# A nanobody against a Hyphomicrobiales helix-turn-helix protein

A methionine sits on one strand of this binding site, offering a flexible, greasy side chain with aspartates close by. The target is a helix-turn-helix domain-containing protein from Hyphomicrobiales, and the binder is a nanobody. Every structure and binding outcome here is a computational prediction, with nothing measured.

Target sequence: MLRGISKHQSYDIAETARILRVARGTVARWLKGGLPAIRDRKPYLIQGADLIAFHSERKAPAQKCRLAQCYCFRCHVPRSPALGMADLVIAGGPTGNLQALCEVCTTPMHKRVSLKHLDALRADLDVTIKQAPARITE

Starting nanobody: QVQLQESGGGLVQAGGSLRLSCKASGILFWDQTMTWYRQAPGKERELVALIDPGGRSATVDSVKGRFTISRDNVQNTVYLEMNNLKPEDTAVYYCNATRLRRRLQYWGQGTQVTVSS

Structure prediction before any mutation:
């Protein structure tokens, strides 16, 4: 995923920014955000393995949401609905929009789901069905 | 202008009761999922209770049986009835209104609840 970075090499901030085609301030924010560096002398060195691991964590493949989970944009992981409560908004097609609050951070979460899975959803969640707004055109 | 105004907090002895209110203006109250949150000093804000537009409600396990959330859609007000209060319930309590379909959230300013031993 990180083109131009070798896990066996170290890079200073300027090299990291140049190779990854980002601003130096972006790399500085990564260091503040938990990117490890060798800091016993200047310039600080960032190991390629740590760059790869840091970006893999932040860009880890989206864990597949289980049916009763939604991706939370604030937590950056799949989360269950707060208190097991969700709305399912339908508009006459084979899918609906599952809507809930994140159980951890309370950010609104949405997920499109197939209505054929409604019974399975209701096995795990307290689902209230709602109709989309009544502006339906034929 | 959207406003959520919490009230009813205060100092109460352990085992006592309080009723928090959150009056809303400037929103479509009937379509809001209303929640109460609390934040103790040095801790993250945590969900306490939720009530949806239709009156479906729940509370977190730590307050189950002690706290009850309810709403009055005529008065545009959500309530948190708190019974058998414990020192661990000491926090600033915040009201939140969320229109889930629009991903719109509004927060109140909070009301302090202090439970003494």
């Amino acid at each position: 995923m990180l083109r131009g970075i070798s896990k066996h090499q170290s890079y200073d901030i300027a090299e990291t920014a140049r190779i990854l085609r980002v601003a130096r301030g972006t790399v500085a924010r990564w260091l503040k955000g938990g990117l490890p560096a060798i800091r016993d002398r200047k310039p600080y060195l960032i190991q390629g393995a740590d760059l790869i691991a840091f970006h893999s964590e932040r860009k880890a493949p989206a864990q597949k949401c289980r049916l009763a989970q939604c991706y939370c944009f604030r937590c950056h992981v799949p989360r269950s609905p707060a208190l097991g409560m969700a709305d399912l908004v339908i508009a006459g097609g084979p899918t609906g929009n599952l809507q809930a609050l994140c159980e951890v951070c309370t950010t609104p979460m949405h997920k499109r789901v197939s209505l054929k899975h409604l019974d399975a959803l209701r096995a795990d969640l307290d689902v209230t069905i709602k109709q989309a707004p009544a502006r339906i055109t034929e | 202008q959207v406003q959520l105004q919490e009230s009813g907090g205060g100092l109460v002895q352990a085992g006592g009761s309080l009723r928090l209110s959150c009056k809303a203006s400037g929103i479509l109250f009937w379509d809001q999922t209303m929640t109460w949150y609390r934040q103790a000093p040095g801790k993250e804000r945590e969900l306490v209770a939720l009530i949806d537009p239709g009156g479906r409600s729940a509370t977190v396990d730590s307050v189950k049986g002690r706290f009850t959330i309810s709403r009055d859609n005529v008065q545009n007000t959500v309530y948190l009835e708190m019974n058998n209060l414990k020192p661990e319930d000491t926090a600033v309590y915040y009201c939140n209104a969320t229109r889930l379909r629009r991903r719109l959230q509004y927060w109140g300013q909070g009301t302090q609840v202090t439970v003494s031993s």

Numbering runs sequentially along each chain rather than by an antibody scheme. Substitutions are always in the binder, and each candidate is compared with the parent sequence, meaning the best design so far.

## CDR3 and the Met85 patch

The first candidate is R102T, at a CDR3 arginine with no lasting target contact. Introducing it is predicted to raise binding. Thr102 makes no lasting contact either, so the interface doesn't explain the gain. R102T joins the parent sequence.

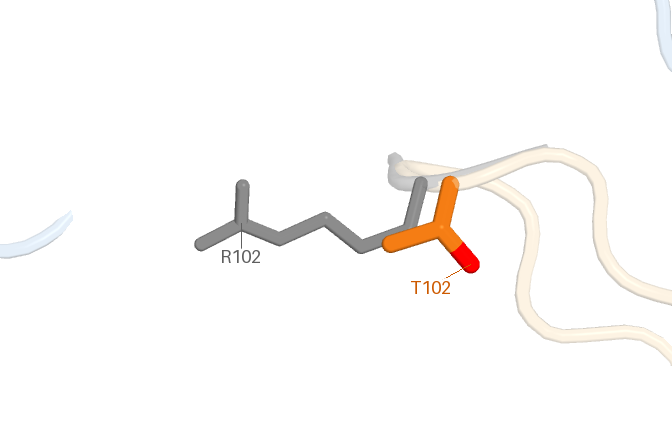
R102T, with no target residue near enough to draw; close-ups show old side chains in gray, new ones in orange and target residues in blue. The close-ups each come from a single predicted structure, whose polar contacts are dashed; the text goes by what most predictions agree on, which may be fewer bonds.

Next come L50I, R56L and R103D. Binder Leu50 and Arg56 rest on target Met85, with Arg56 also forming a salt bridge to target Asp126 and a hydrogen bond to Thr128. Binder Arg103 contacts target Pro108 and His110. Modeled together, these appear to impair binding severely. Leu56 keeps the packing but cannot make the polar bonds, the pose shifts, and binder Leu100 loses its backbone hydrogen bond to target His110. Those lost bonds may be the cost.

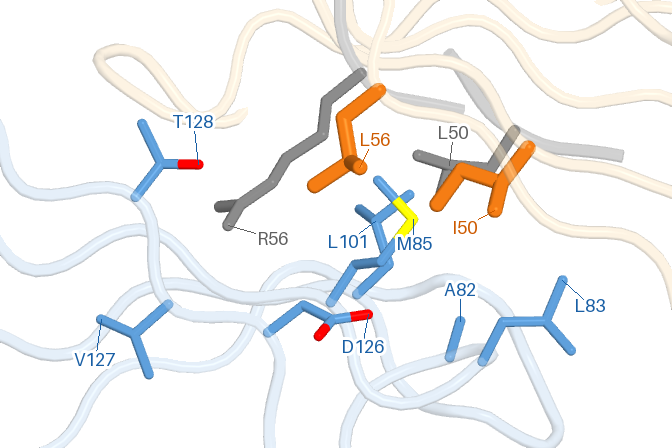
R56L and L50I near target Leu83, Met85, Asp126 and Thr128.

L50G and R56M alter the same Met85 contacts, alongside Q105N. Binder Gln105 lies against target Pro108 and hydrogen-bonds to the Thr106 backbone. This set is a large predicted setback. No reliable binding pose emerges, perhaps because both ends of the interface are disturbed at once.

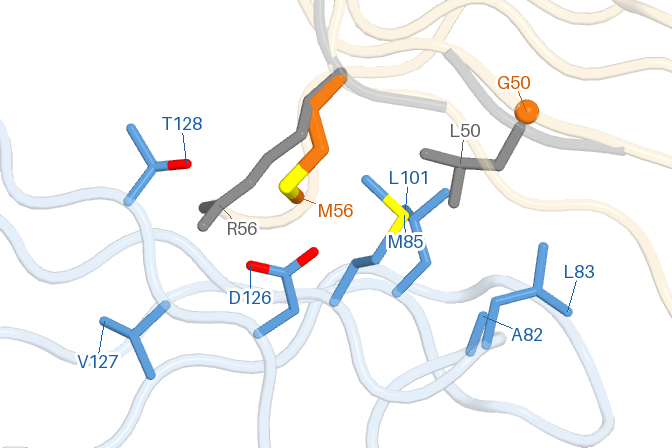
R56M and L50G, overlaid on the parent pose, near target Met85, Asp126 and Thr128.

L50V alone shortens the leucine on target Met85. The computed binding verdict is steady, and the parent sequence stays. Val50 contacts target Leu83 as well as Met85, suggesting that a smaller hydrophobic side chain can do this job.

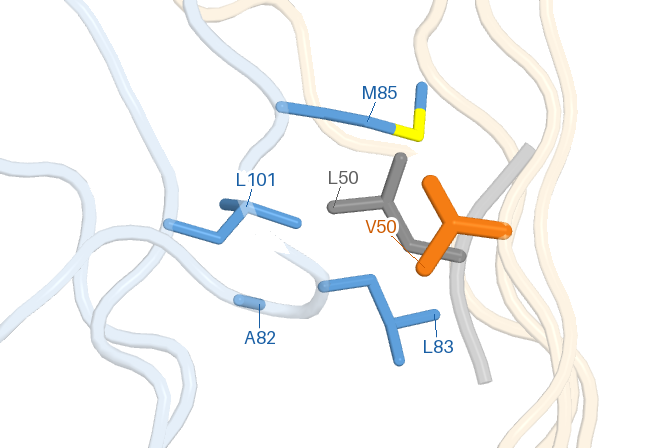
L50V beside target Leu83 and Met85.

## The Leu101 surface

L50G, T59A and L100I form the next candidate. Binder Leu50 meets target Met85, Thr59 grazes target Leu83, and Leu100 covers target Gln99, Ala100 and Leu101 while its backbone bonds to His110. Introducing the trio is expected to lower binding. Gly50 leaves Met85, Ile100 keeps only Leu101, and in the shifted pose binder Gln105 loses its contacts. Reduced packing is a plausible cause.

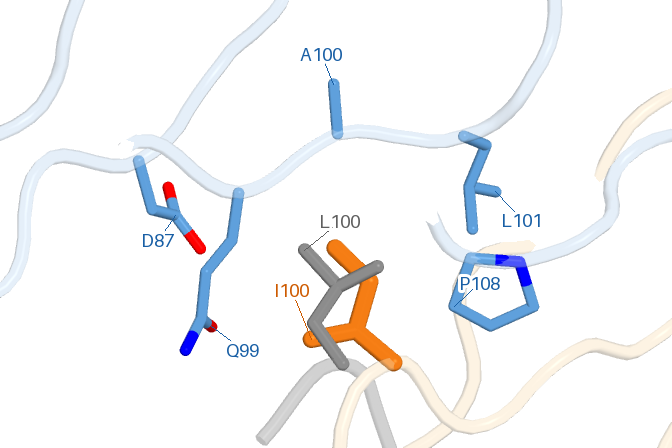
L100I near target Gln99, Ala100 and Leu101.

Now take T33I, T98M and R101Y. Binder Thr33 brushes target Leu101, Thr98 sits against it, and binder Arg101 meets target Pro133. In the model, the combination appears to impair binding heavily. The complex cannot be placed with confidence, so crowding around target Leu101 is only a guess.

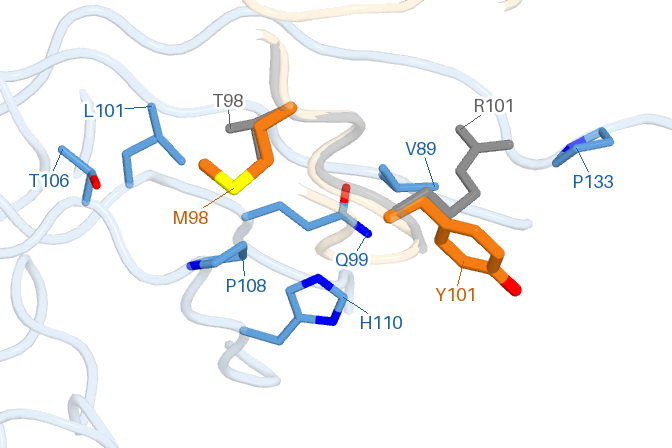
R101Y and T98M, overlaid on the parent pose, near target Gln99, Leu101 and Pro133.

## CDR2 and the aspartates

P53V, R56H and A58K all fall in CDR2. Binder Pro53 skims target Lys130, Arg56 contacts target Met85, Asp126 and Thr128, and Ala58 rests on target Leu83. Together they are a predicted improvement, and all three are carried forward.

His56 keeps Met85 and hydrogen-bonds to Asp126. Lys58 lies along Leu83 and Met85 and takes over the Asp126 salt bridge. Binder Asp52 gains a hydrogen bond to target Thr128, and Leu100 reaches target Asp87. Lysine probably suits this spot because its hydrocarbon stem covers greasy residues while its charged tip meets an acid, though no candidate isolates it.

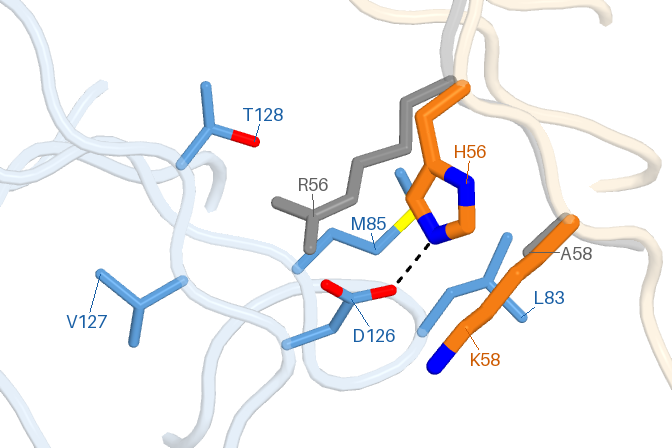
R56H and A58K near target Leu83, Met85, Asp126 and Thr128.

The next set is D52N, R101E and Q105N. Binder Asp52 contacts target Met85 and Thr128 but sits near the like-charged Asp87. Binder Arg101 meets target Pro133, and Gln105 meets target Thr106 and Pro108. Predicted binding holds about steady, so the parent sequence is unchanged. Asn52 keeps its contacts without the repulsion, while Glu101 and Asn105 make only glancing ones. A gain and a loss may be canceling.

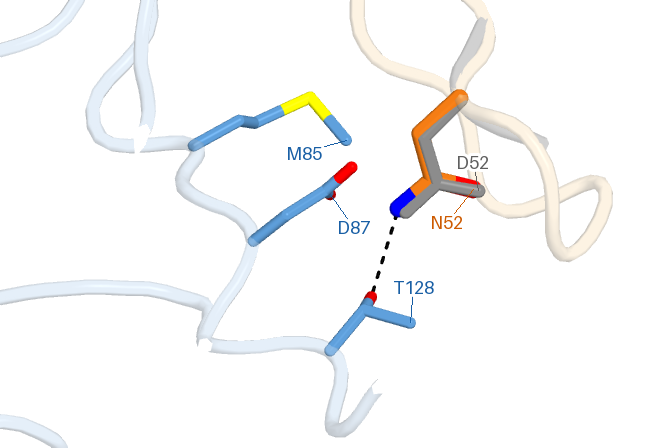
D52N near target Met85, Asp87 and Thr128, with the parent overlaid on the new pose.

T33I, D52E and R101L replace the threonine brushing target Leu101, the aspartate bonded to target Thr128 and the arginine on target Pro133. Introducing them is predicted to lower binding sharply. Glu52 remains near Asp87, leaves Met85 and pairs with target Lys130, while binder Asp31 loses its own salt bridge to that lysine. Leu101 of the binder no longer reaches Pro133. The longer acid may simply steal a partner while keeping the repulsion.

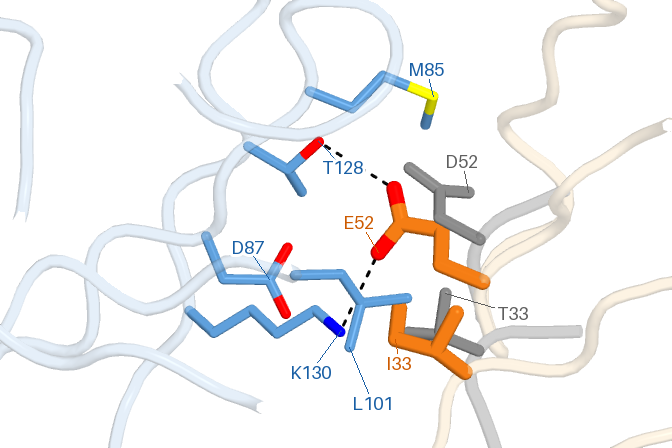
D52E and T33I near target Asp87, Leu101, Thr128 and Lys130.

## Around Leu101 and Pro108

T98N alone changes the threonine against target Leu101. It appears to impair modeled binding greatly. Asn98 still touches that leucine, but the pose moves, separating binder Leu100 from target Asp87 and binder Gln105 from target Pro108. A more polar amide probably fits this hydrophobic spot less well than compact threonine.

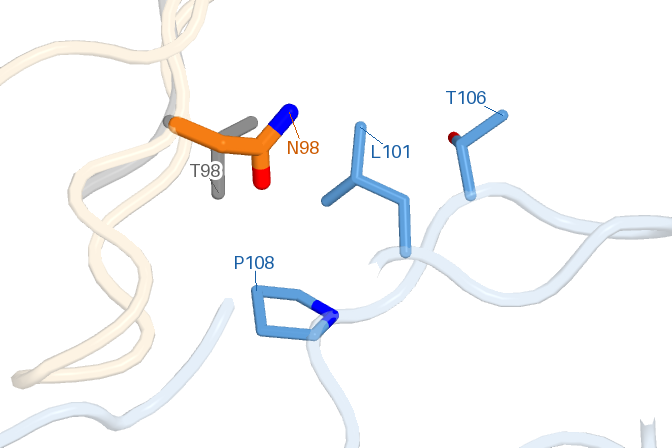
T98N near target Leu101, Thr106 and Pro108, with the parent overlaid on the new pose.

Q105N alone shortens the glutamine that reaches target Pro108 and the Thr106 backbone. It is a major setback for predicted binding. Asn105 holds no lasting contact, the pose shifts, and binder Leu100 leaves target Asp87. The shorter amide likely cannot span the gap, which suggests that D52N or R101E compensated for it in the earlier neutral candidate.

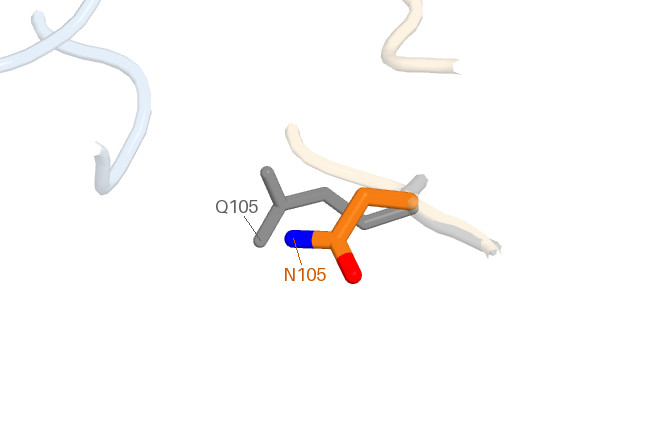
Q105N, with the parent overlaid on the new pose and no target residue near enough to draw.

## From Lys130 to His110

D31Y, S57I and L100A change the binder's salt bridge to target Lys130, a light touch on target Met85, and the leucine spanning target Asp87 and Gln99 to Leu101. The computed verdict is much worsened binding. No dependable pose is found. Removing both a charge pair and a broad hydrophobic contact could account for that.

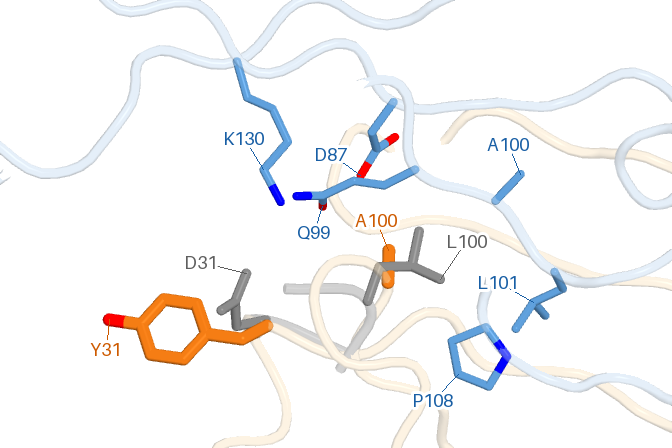
D31Y and L100A, overlaid on the parent pose, near target Asp87, Gln99, Leu101 and Lys130.

Then come D52G, K58R and R103N. Binder Asp52 contacts target Met85 and Thr128, Lys58 pairs with target Asp126, and Arg103 lies on target Pro108 and His110. Introducing these is expected to lower binding. The pose shifts, with Arg58 keeping the salt bridge and Gly52 losing its contacts. Asn103 still hydrogen-bonds to His110 but no longer packs against it. The smaller side chains at 52 and 103 are plausible culprits.

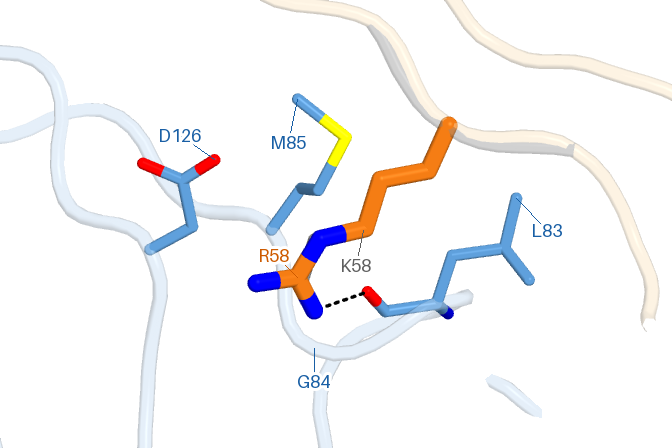
K58R near target Leu83, Met85 and Asp126, with the parent overlaid on the new pose.

Another candidate combines D52N, G54R and R103Y. Binder Asp52 bonds to target Thr128 near Asp87, Gly54 has no regular partner, and Arg103 both packs against and bonds to target His110, beside Pro108. These appear to enhance binding in the model, and all three enter the parent sequence.

Asn52 keeps Met85 and Thr128 without the charge clash, and Arg54 adds packing against Thr128. Tyr103 retains the arginine's contacts, including the hydrogen bond, and also reaches target Gly34. Each is chemically reasonable, but the credit belongs to the set.

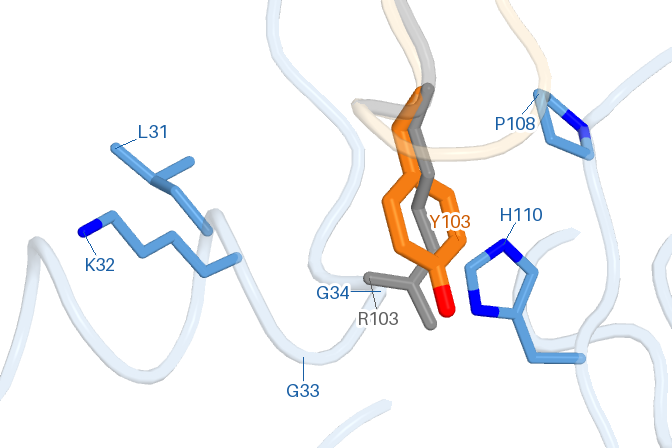
R103Y near target Gly34, Pro108 and His110, with the parent overlaid on the new pose.

T33F, K58S and Y103F follow. Binder Thr33 grazes target Asp87 and Leu101, Lys58 covers target Leu83, Met85 and Asp126, and Tyr103 meets target Gly34, Pro108 and His110. The set is a large predicted setback. Phe33 presses on Leu101, Ser58 falls short of Asp126, and Phe103 loses Gly34 and the His110 hydrogen bond. Binder Leu100 also leaves target Asp87. New hydrophobic contacts apparently don't repay those losses.

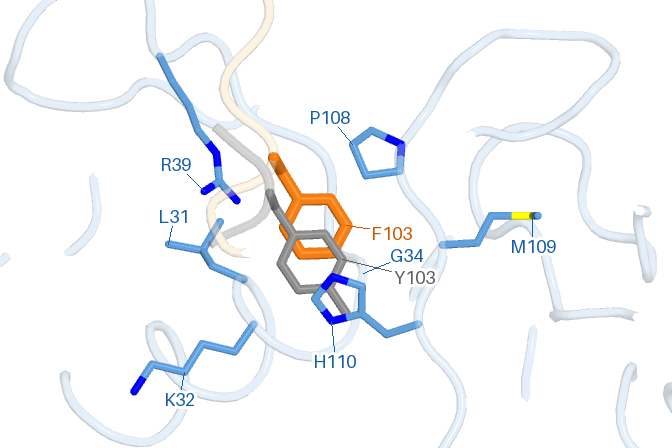
Y103F near target Gly34, Pro108 and His110.

## CDR2 and CDR3 neighbors

L104V trims a leucine that only skims target Arg39. The modeled verdict is steady, and the parent sequence stays. Val104 has no lasting contact, so that touch probably contributes little.

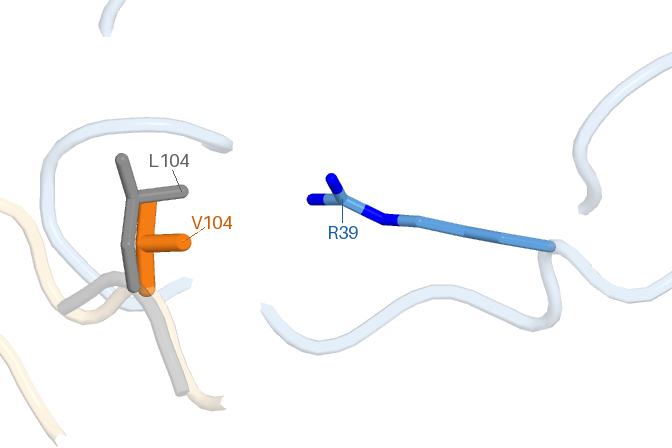
L104V near target Arg39.

L50V, T59M and Q105N alter the binder's contacts with target Met85, Leu83, and Thr106 and Pro108, respectively. Introducing them is predicted to lower binding. Val50 again covers Leu83 and Met85, Met59 only brushes Leu83, and Asn105 loses Pro108 and the Thr106 hydrogen bond. Given the earlier single substitutions, Q105N is the likeliest cause.

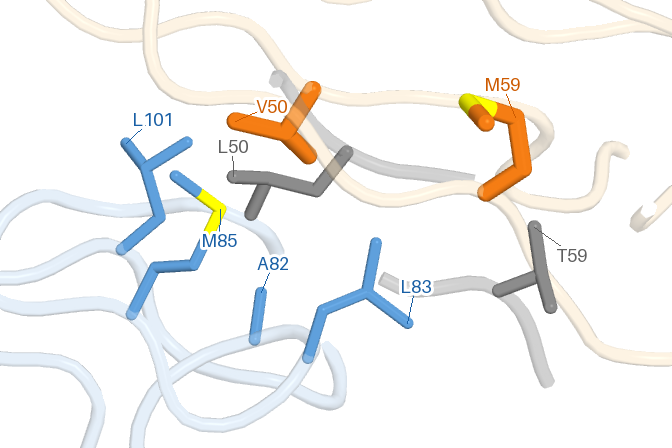
L50V and T59M near target Leu83 and Met85.

S57K, L100V and R101K replace the serine grazing target Met85, the leucine spanning target Asp87 and Gln99 to Leu101, and the arginine on target Pro133. They appear to impair modeled binding. Val100 gives up Asp87, Ala100 and Leu101 while gaining target Pro108. Lys101 now supplies the backbone bond to target His110 but sits near the positively charged target Arg112. Lost packing and repulsion may both contribute.

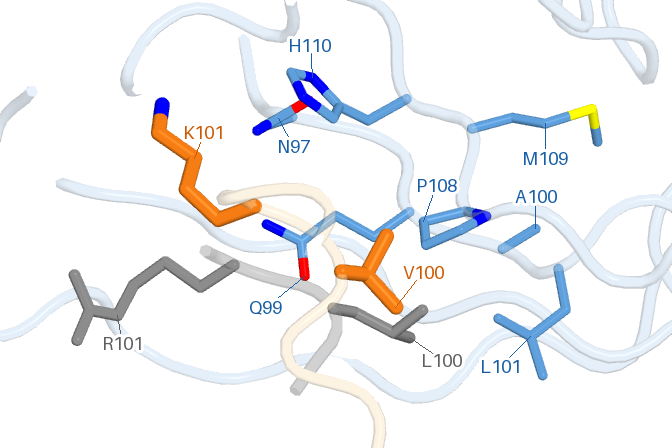
L100V and R101K near target Gln99, Leu101, Pro108 and His110.

## What this target wants

The best design carries D52N, P53V, G54R, R56H, A58K, R102T and R103Y. It is predicted to bind far better than the starting nanobody, with a confidently modeled interface.

Final sequence: QVQLQESGGGLVQAGGSLRLSCKASGILFWDQTMTWYRQAPGKERELVALINVRGHSKTVDSVKGRFTISRDNVQNTVYLEMNNLKPEDTAVYYCNATRLRTYLQYWGQGTQVTVSS

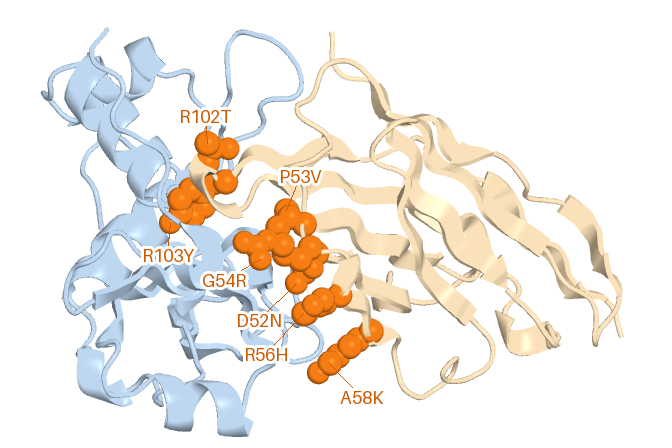
The final complex, with the target pale blue, the binder pale orange and side chains that differ from the start as orange spheres.

Around target Leu83 and Met85, the predictions favor hydrophobic cover from binder Leu47 and Leu50, with valine tolerated at 50, plus His56 and a long Lys58 reaching target Asp126. They favor a neutral hydrogen-bonding residue at binder position 52, between target Asp87 and Thr128, and an acid at 31 to pair with target Lys130.

In CDR3, they favor compact Thr98 and a broadly packed Leu100 against target Leu101, Tyr103 for packing and hydrogen bonding at target His110, and Gln105 for its reach to target Thr106. Threonine is preferred over arginine at 102, for reasons the contacts don't reveal.

The clearest things to avoid are asparagine at binder positions 98 and 105, each strongly disfavored when introduced alone. Glycine at 50, larger residues at 33 and replacements for Leu100 also accompany weaker predicted binding, though that evidence comes only from combinations.